# Shaping a nanobody against a YjjG-family nucleotidase

The target was a noncanonical pyrimidine nucleotidase of the YjjG family, from Bacillota.

Target sequence: MDNIKAVFIDIDNTLLDFNKCALWSMQKAFEDYHLSFESSMFDTFNMINNRLWLRIEKGELTKEELYACRWNMIFAILGIDIDGVEFENVFYSHLTESAEPVDGAHELLKYLHGRYIVCAASNASYAQQIKRLNNAGMTEYLDRIFISEQIGFSKPKKEFFERCFEKIAPIRPDETLMIGDSLTADIEGGARFGMKTCWYDHNLTNESSDLPDFTVRSLSEIKKYI

Starting nanobody (VHH) sequence: QLQLVESGGGLVQAGGSLRLSCTASGSYSPIGWFRQGPGKEREFVASIQESLGVSYYVDSVKGRFTISRDNAKNTLYLQMNSLKSEDTAVYYCAAFTLSGGKWYLHWGKGTRVTVSS

Predicted starting complex, target first:
Amino acid sequence: MDNIKAVFIDIDNTLLDFNKCALWSMQKAFEDYHLSFESSMFDTFNMINNRLWLRIEKGELTKEELYACRWNMIFAILGIDIDGVEFENVFYSHLTESAEPVDGAHELLKYLHGRYIVCAASNASYAQQIKRLNNAGMTEYLDRIFISEQIGFSKPKKEFFERCFEKIAPIRPDETLMIGDSLTADIEGGARFGMKTCWYDHNLTNESSDLPDFTVRSLSEIKKYI
Amino acid sequence: QLQLVESGGGLVQAGGSLRLSCTASGSYSPIGWFRQGPGKEREFVASIQESLGVSYYVDSVKGRFTISRDNAKNTLYLQMNSLKSEDTAVYYCAAFTLSGGKWYLHWGKGTRVTVSS
């Protein structure tokens, strides 16, 4: 892939294993509340969490609104009579401490560092993501860290990318690669803004998409293209 | 007012198949399928994202169950193949409504699936 000067990388389920981090955080928060945990409960978390973050991507929900309802919705399904807003604070605290990397993430960052301008790009809370990247030892490889809370817009909104590119001028979108696991926030958003796109398909499914410029099933494959 | 109507349950021999349906009245879409086996708590089975069609399954049904939806009919389907005795349960669909800034959970009445050996 020719003429790439900067690489944008998603954080959750691209650099940091959100599923492992969220599972661990949910287990810890259940322990704090003396609740029995069953693995099927994490499927309920994923169902609700993914639906709410999709609404944030569409501009239909704020992050603050998500924190006000996510655990109440999960607990309604699970039949657990606990204040979900208070539980959210405990879950958020554990998640902020979580830093499990995706396999190959450190090697990818080491490869990119010094070869490209390396930017993290995430729909998230700023303080939380900064702490998680620090705990994972990843911030030293990142030239820019773009988090939707601080940017003021979420991926895939055009305004998110506009503000990011202001910080790396004069680099043009067609000189950049967006790497992420979200076909909507990362791949569709990046492509519509004129970026080259790499879909990280960590689910190892039979599903495919023609939208990304290329697809990888392991982060180690990316250096073959840049 | 939201109403959720499940159908398609019944008695089936192990290895058999059933197709469940959940139709929602009104503007809110069903979010997924859940089940409650004898003496067990209700557990997640499968869900499908509205916009991308991405499906999620509990591990015990992966490769055997397929979730799908018909947006025009506001209907959620669960194709259940290679049924096992442990799949015996009442199957429910669920939806959330938003009122006064709060989300409210609604369950259907359920449809019973019995898998005999």

Residues are numbered sequentially along each chain, without an antibody numbering scheme. All structures and changes in binding were predicted by computer, and none was measured experimentally.

The site was mostly helical. Target M47, I48, M73, A76 and I77 offered a hydrophobic surface, next to polar N50 and positively charged R51, R55 and K58.

In the starting model, binder F96, W103, L105 and W107 covered the region around target M73 and I77. Binder I31, F34 and S47 gathered around target M47, while binder Y56 hydrogen-bonded to target N50. This design served as the first running best.

## 1. F96L

With F96L, computed binding fell sharply. Binder F96 had rested against target I48, M73 and I77, whereas the mutant could not be placed reliably. Leucine is also hydrophobic, but its smaller surface may have given this interface too little support.

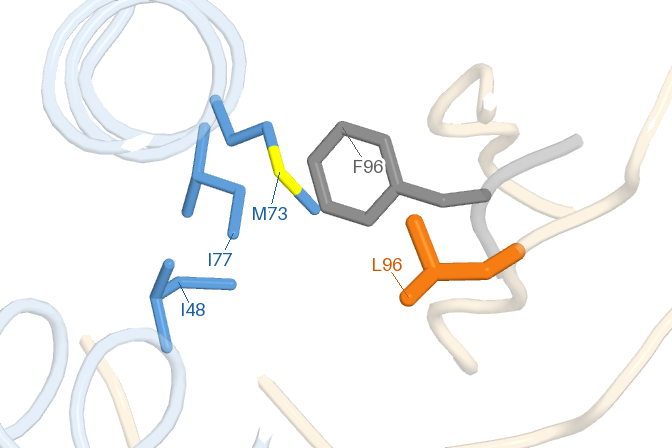
F96L is overlaid on the earlier pose, with the old side chain gray, the new one orange, and target I48, M73 and I77 blue. Dashes in these pictures mark polar contacts in a single prediction; a bond that most other predictions lack is treated as absent in the text.

## 2. L105G

L105G was predicted to destabilize the complex greatly. Binder L105 had lain against target A76 and I77, and no dependable arrangement emerged with glycine. Glycine both removes the side chain and loosens the backbone, and this mutant alone could not distinguish those effects.

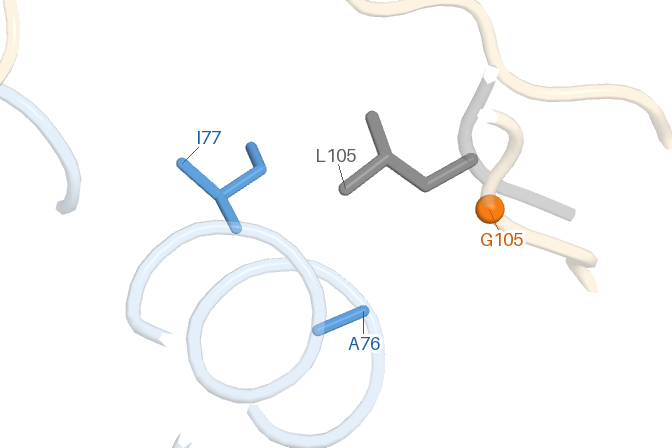
L105G is shown beside target A76 and I77.

## 3. W103F

Computed binding went down with W103F. The binder's tryptophan had reached target R55, C69 and M73, but the phenylalanine's contacts were uncertain. Its smaller ring may have covered that stretch less well, and it lacks a polar group. The starting design remained the running best.

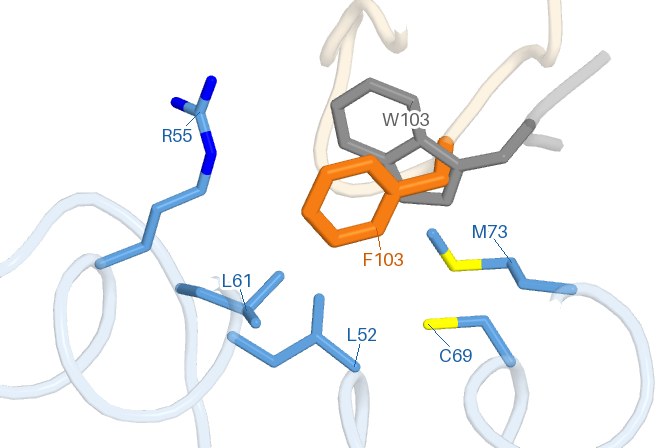
W103F appears with target L52, R55, L61, C69 and M73.

## 4. Q49D

Q49D was predicted to stabilize the complex, and this mutant became the running best. Binder Q49 had only grazed target N50, whereas D49 lay against target R51 and formed salt bridges with R51 and R55. Pairing a carboxylate with these arginines was the likely benefit.

The nanobody also shifted. Binder P30 and S51 gained backbone hydrogen bonds to target R51 and K58, respectively, and binder L52 settled against target R51. In exchange, binder I31 lost its packing with target R51, binder F34 left target M47, and binder Y56 lost its hydrogen bond to target N50.

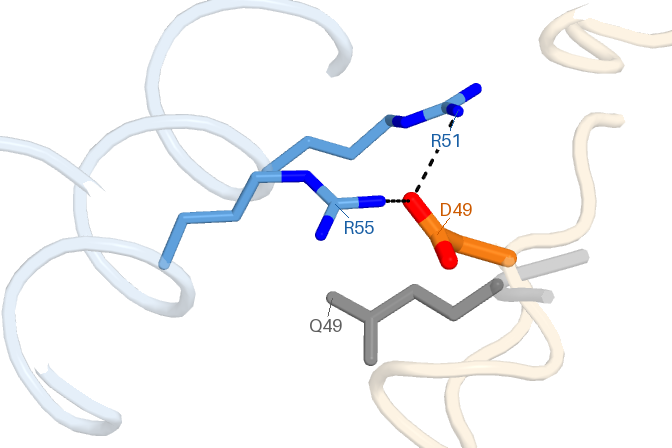
Q49D is shown near target R51 and R55, with the old binder overlaid on the new pose.

## 5. I48Y + F96W

Adding I48Y + F96W to the Q49D design sent computed binding far down. Binder I48 had skimmed target R51, and binder F96 had sat against target M73 and I77. The mutant had no reliable placement. Both edits added bulk, so crowding was plausible, but neither could be blamed separately.

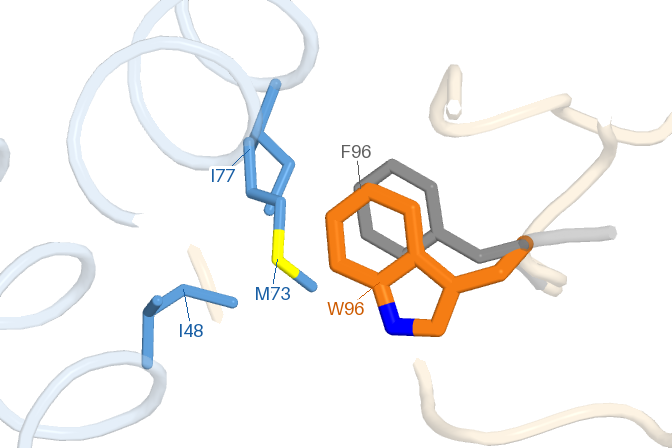
F96W is superimposed on the earlier pose beside target I48, M73 and I77.

## 6. F96L

F96L, this time in the presence of D49, lowered computed binding. Binder L96 still met target M73 and I77, as phenylalanine had. Elsewhere, binder S51 lost its backbone hydrogen bond to target K58, and binder L52 came away from target R51. The smaller side chain may have altered how the nanobody sat, even while keeping its own partners.

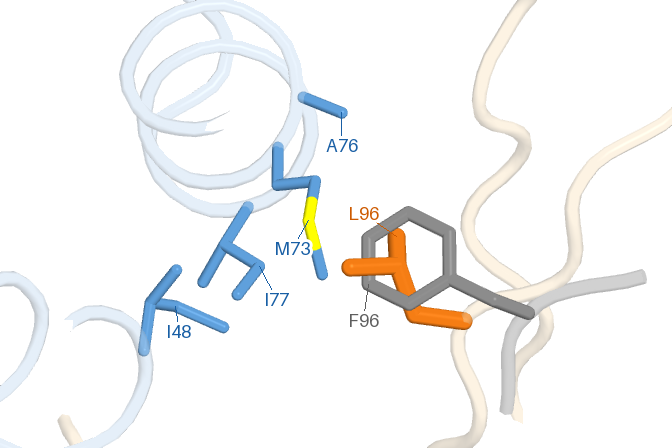
F96L is drawn with target I48, M73, A76 and I77.

## 7. I31K

A large destabilization was predicted for I31K. Binder I31 had leaned on target M47 while its backbone hydrogen-bonded to target R51. The mutant gave no trustworthy structure, but lysine probably suited neither neighbor, bringing charge near the methionine and repelling the arginine.

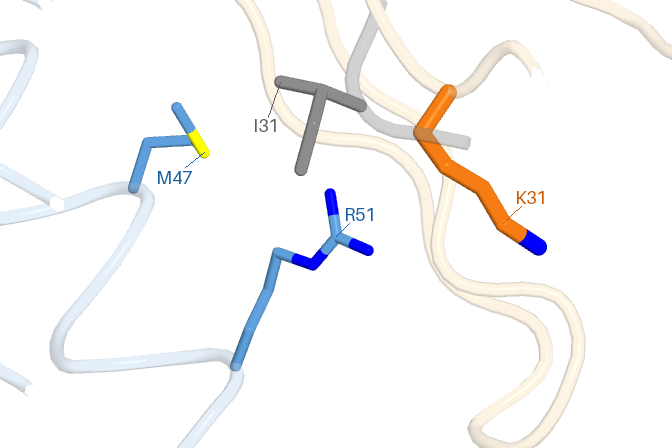
I31K is overlaid on the earlier pose near target M47 and R51.

## 8. S47W + Y56M

S47W + Y56M brought computed binding down steeply. Binder S47 had contacted target M47, and binder Y56 target N50, but their replacements could not be located with confidence. Tryptophan may have overfilled the serine's space, or methionine may have been a poor substitute for a flat ring. The pairing left the cause open.

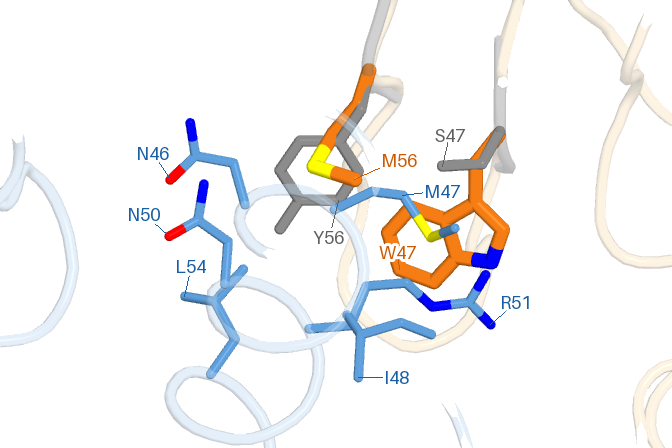
S47W + Y56M is overlaid on the earlier pose with target N46, M47, I48, N50, R51 and L54.

## 9. L105P

The complex was predicted to be much less stable with L105P. Binder P105 kept the leucine's contact with target A76 but lost I77. Binder F34 regained target M47, while binder P30 and L52 lost their hydrogen bond and packing, respectively, with target R51. Proline restricts the backbone and lacks an amide hydrogen, so it may have distorted the binder's loop.

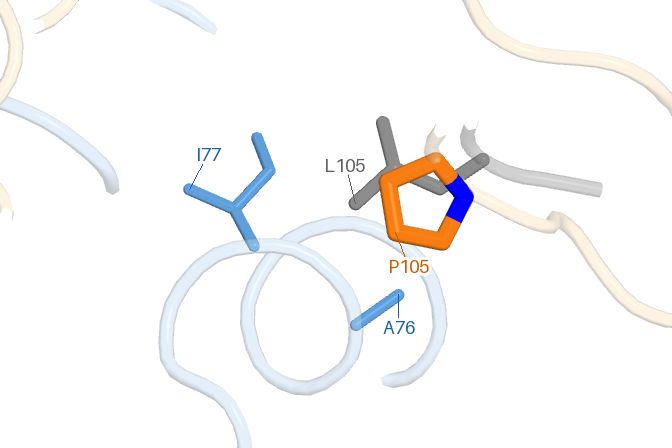
L105P appears next to target A76 and I77.

## 10. I31Y

I31Y caused a large drop in computed binding. Where binder I31 had contacted target M47 and R51, the tyrosine could not be positioned reliably. Since this replacement was uncharged, it suggested that size or shape mattered here, and that charge may have been only part of the problem with lysine.

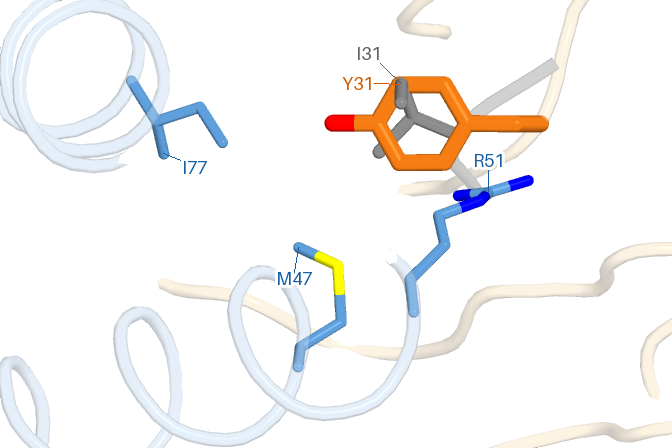
I31Y is shown with target M47, R51 and I77.

## 11. D49K

Computed binding plunged with D49K. Binder D49 had formed salt bridges with target R51 and R55, and reversing its charge left no convincing model of the complex. Lysine presumably turned attraction into repulsion. The Q49D design stayed the running best.

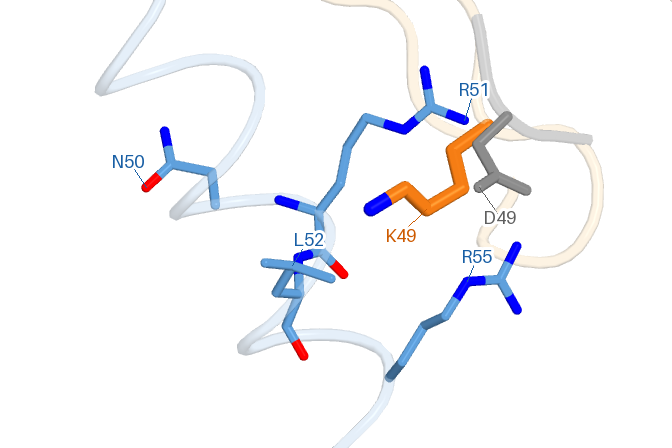
D49K is superimposed on the earlier pose beside target N50, R51, L52 and R55.

## 12. L105A

Computed binding went up with L105A, making Q49D + L105A the running best. Binder A105 only brushed target A76 and I77, where leucine had packed. Binder F96 regained target I48, although binder P30 lost its backbone hydrogen bond to target R51 and binder I31 left target M47.

These contacts did not clearly explain the gain. Taken with glycine and proline, alanine suggested that ordinary backbone behavior mattered more than a large side chain at this position.

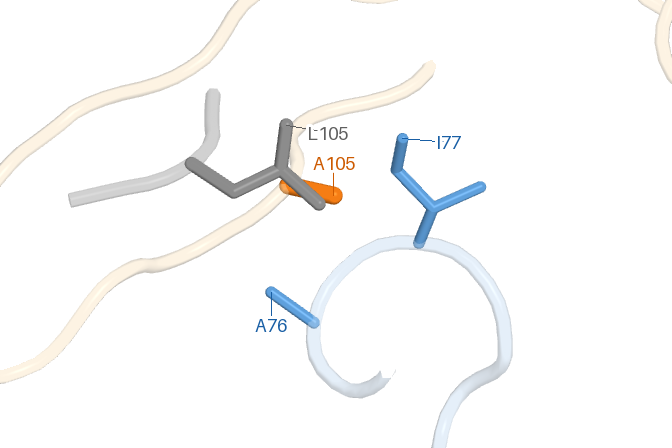
L105A is drawn beside target A76 and I77.

## 13. Y56K

Y56K was predicted to destabilize the complex. In the running best, binder Y56 lay across target M47, N50 and R51 and hydrogen-bonded to the backbone of R51. Lysine scarcely reached target N50.

Binder E50 gained salt bridges with target R51 and R55, and binder W103 picked up target C69. However, binder D49 and L52 stopped packing against target R51, and binder S51 lost a hydrogen bond to target R55. The new charge pairs apparently could not repay these losses and that of the broad ring.

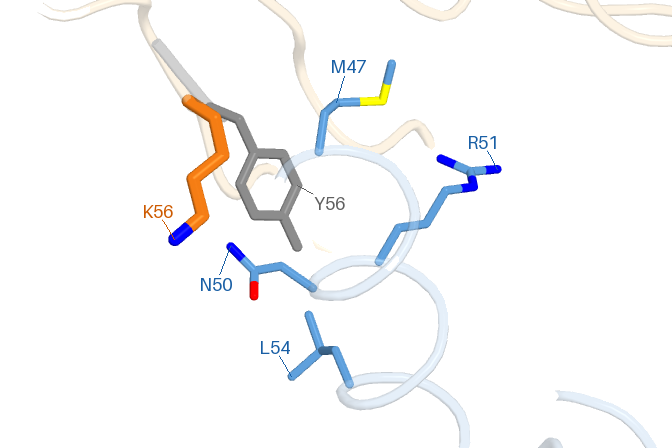
Y56K appears with target M47, N50, R51 and L54.

## 14. F96R

F96R reduced computed binding severely. Binder F96 had nestled among target I48, M73 and I77, and the mutant's placement was uncertain. Burying arginine's charge against these nonpolar residues would probably be costly.

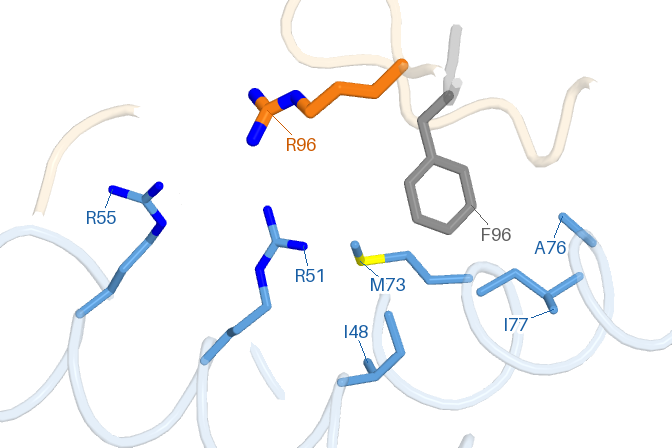
F96R is overlaid on the earlier pose with target I48, R51, R55, M73, A76 and I77.

## 15. D49Y + F96W

D49Y + F96W was predicted to destabilize the complex strongly. No reliable structure resulted. The first edit removed the binder's charge partner for target R51 and R55, while the second enlarged the ring facing target I48, M73 and I77. Either could have been responsible, since neither was tested alone.

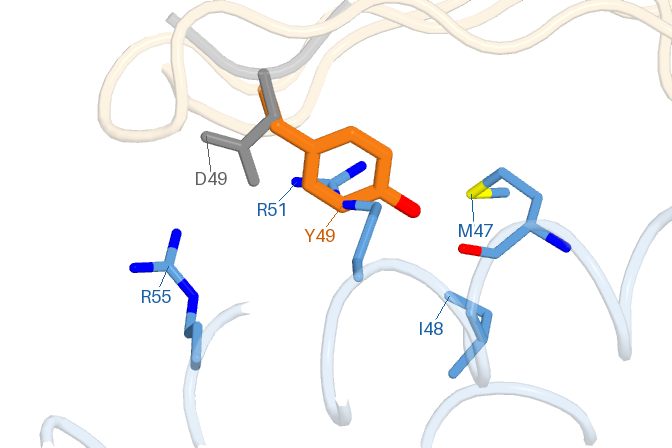
D49Y is superimposed on the earlier pose near target M47, I48, R51 and R55.

## 16. F96L + W103Y

With F96L + W103Y, computed binding rose, and both edits were kept. Binder L96 held on to target M73 and I77 but gave up I48. Binder Y103 retained the tryptophan's contacts with target N72 and M73 and added C69.

The smaller side chains may have fitted well together around target M73. F96L alone had been unfavorable in earlier backgrounds, but neither edit was isolated in this one, so the credit belonged to the pair.

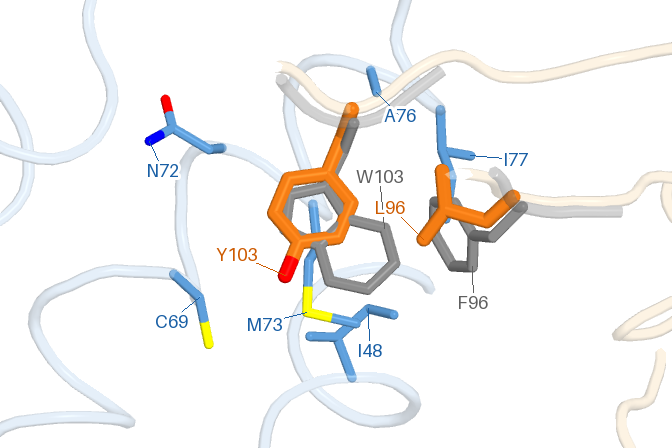
F96L + W103Y is shown with target I48, C69, N72, M73, A76 and I77.

## The final design and what the target wants

The best design overall carried Q49D + F96L + W103Y + L105A. Its computed binding was far above that of the start, and its interface was modelled with confidence.

Final sequence: QLQLVESGGGLVQAGGSLRLSCTASGSYSPIGWFRQGPGKEREFVASIDESLGVSYYVDSVKGRFTISRDNAKNTLYLQMNSLKSEDTAVYYCAALTLSGGKYYAHWGKGTRVTVSS

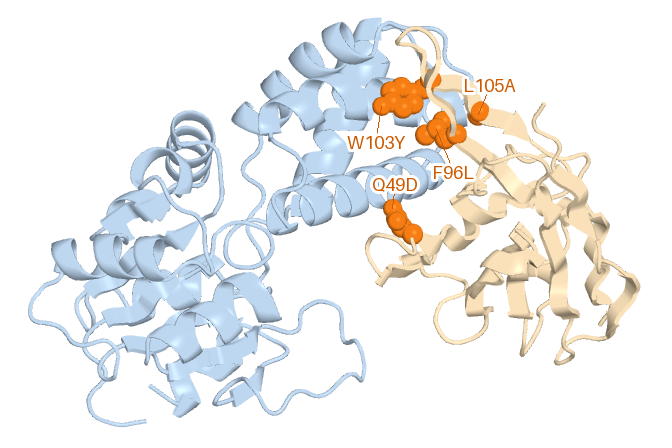
The whole final complex is shown with the target pale blue, the binder pale orange, and side chains that differ from the start as orange spheres.

On the charged side of the site, the predictions favored aspartate at binder position 49, facing the target's arginines and salt-bridged to R51 in the final model. They also favored tyrosine at binder position 56, whose ring spanned target M47, N50 and R51. Binder L52 and V54 added packing around target L54, and binder F44 and V58 met target D43.

On the hydrophobic side, the predictions favored binder L96 together with Y103 over target M73, with binder F34 and W107 against target I77. Without the later edits, phenylalanine was preferred at position 96. Alanine did best at binder position 105.

Within the binder, the predictions argued against positive charge at 31, 49, 56 or 96, tyrosine at 31, phenylalanine at 103, and glycine or proline at 105. Tryptophan at 47 or 96 also looked risky, though each was seen only alongside another edit.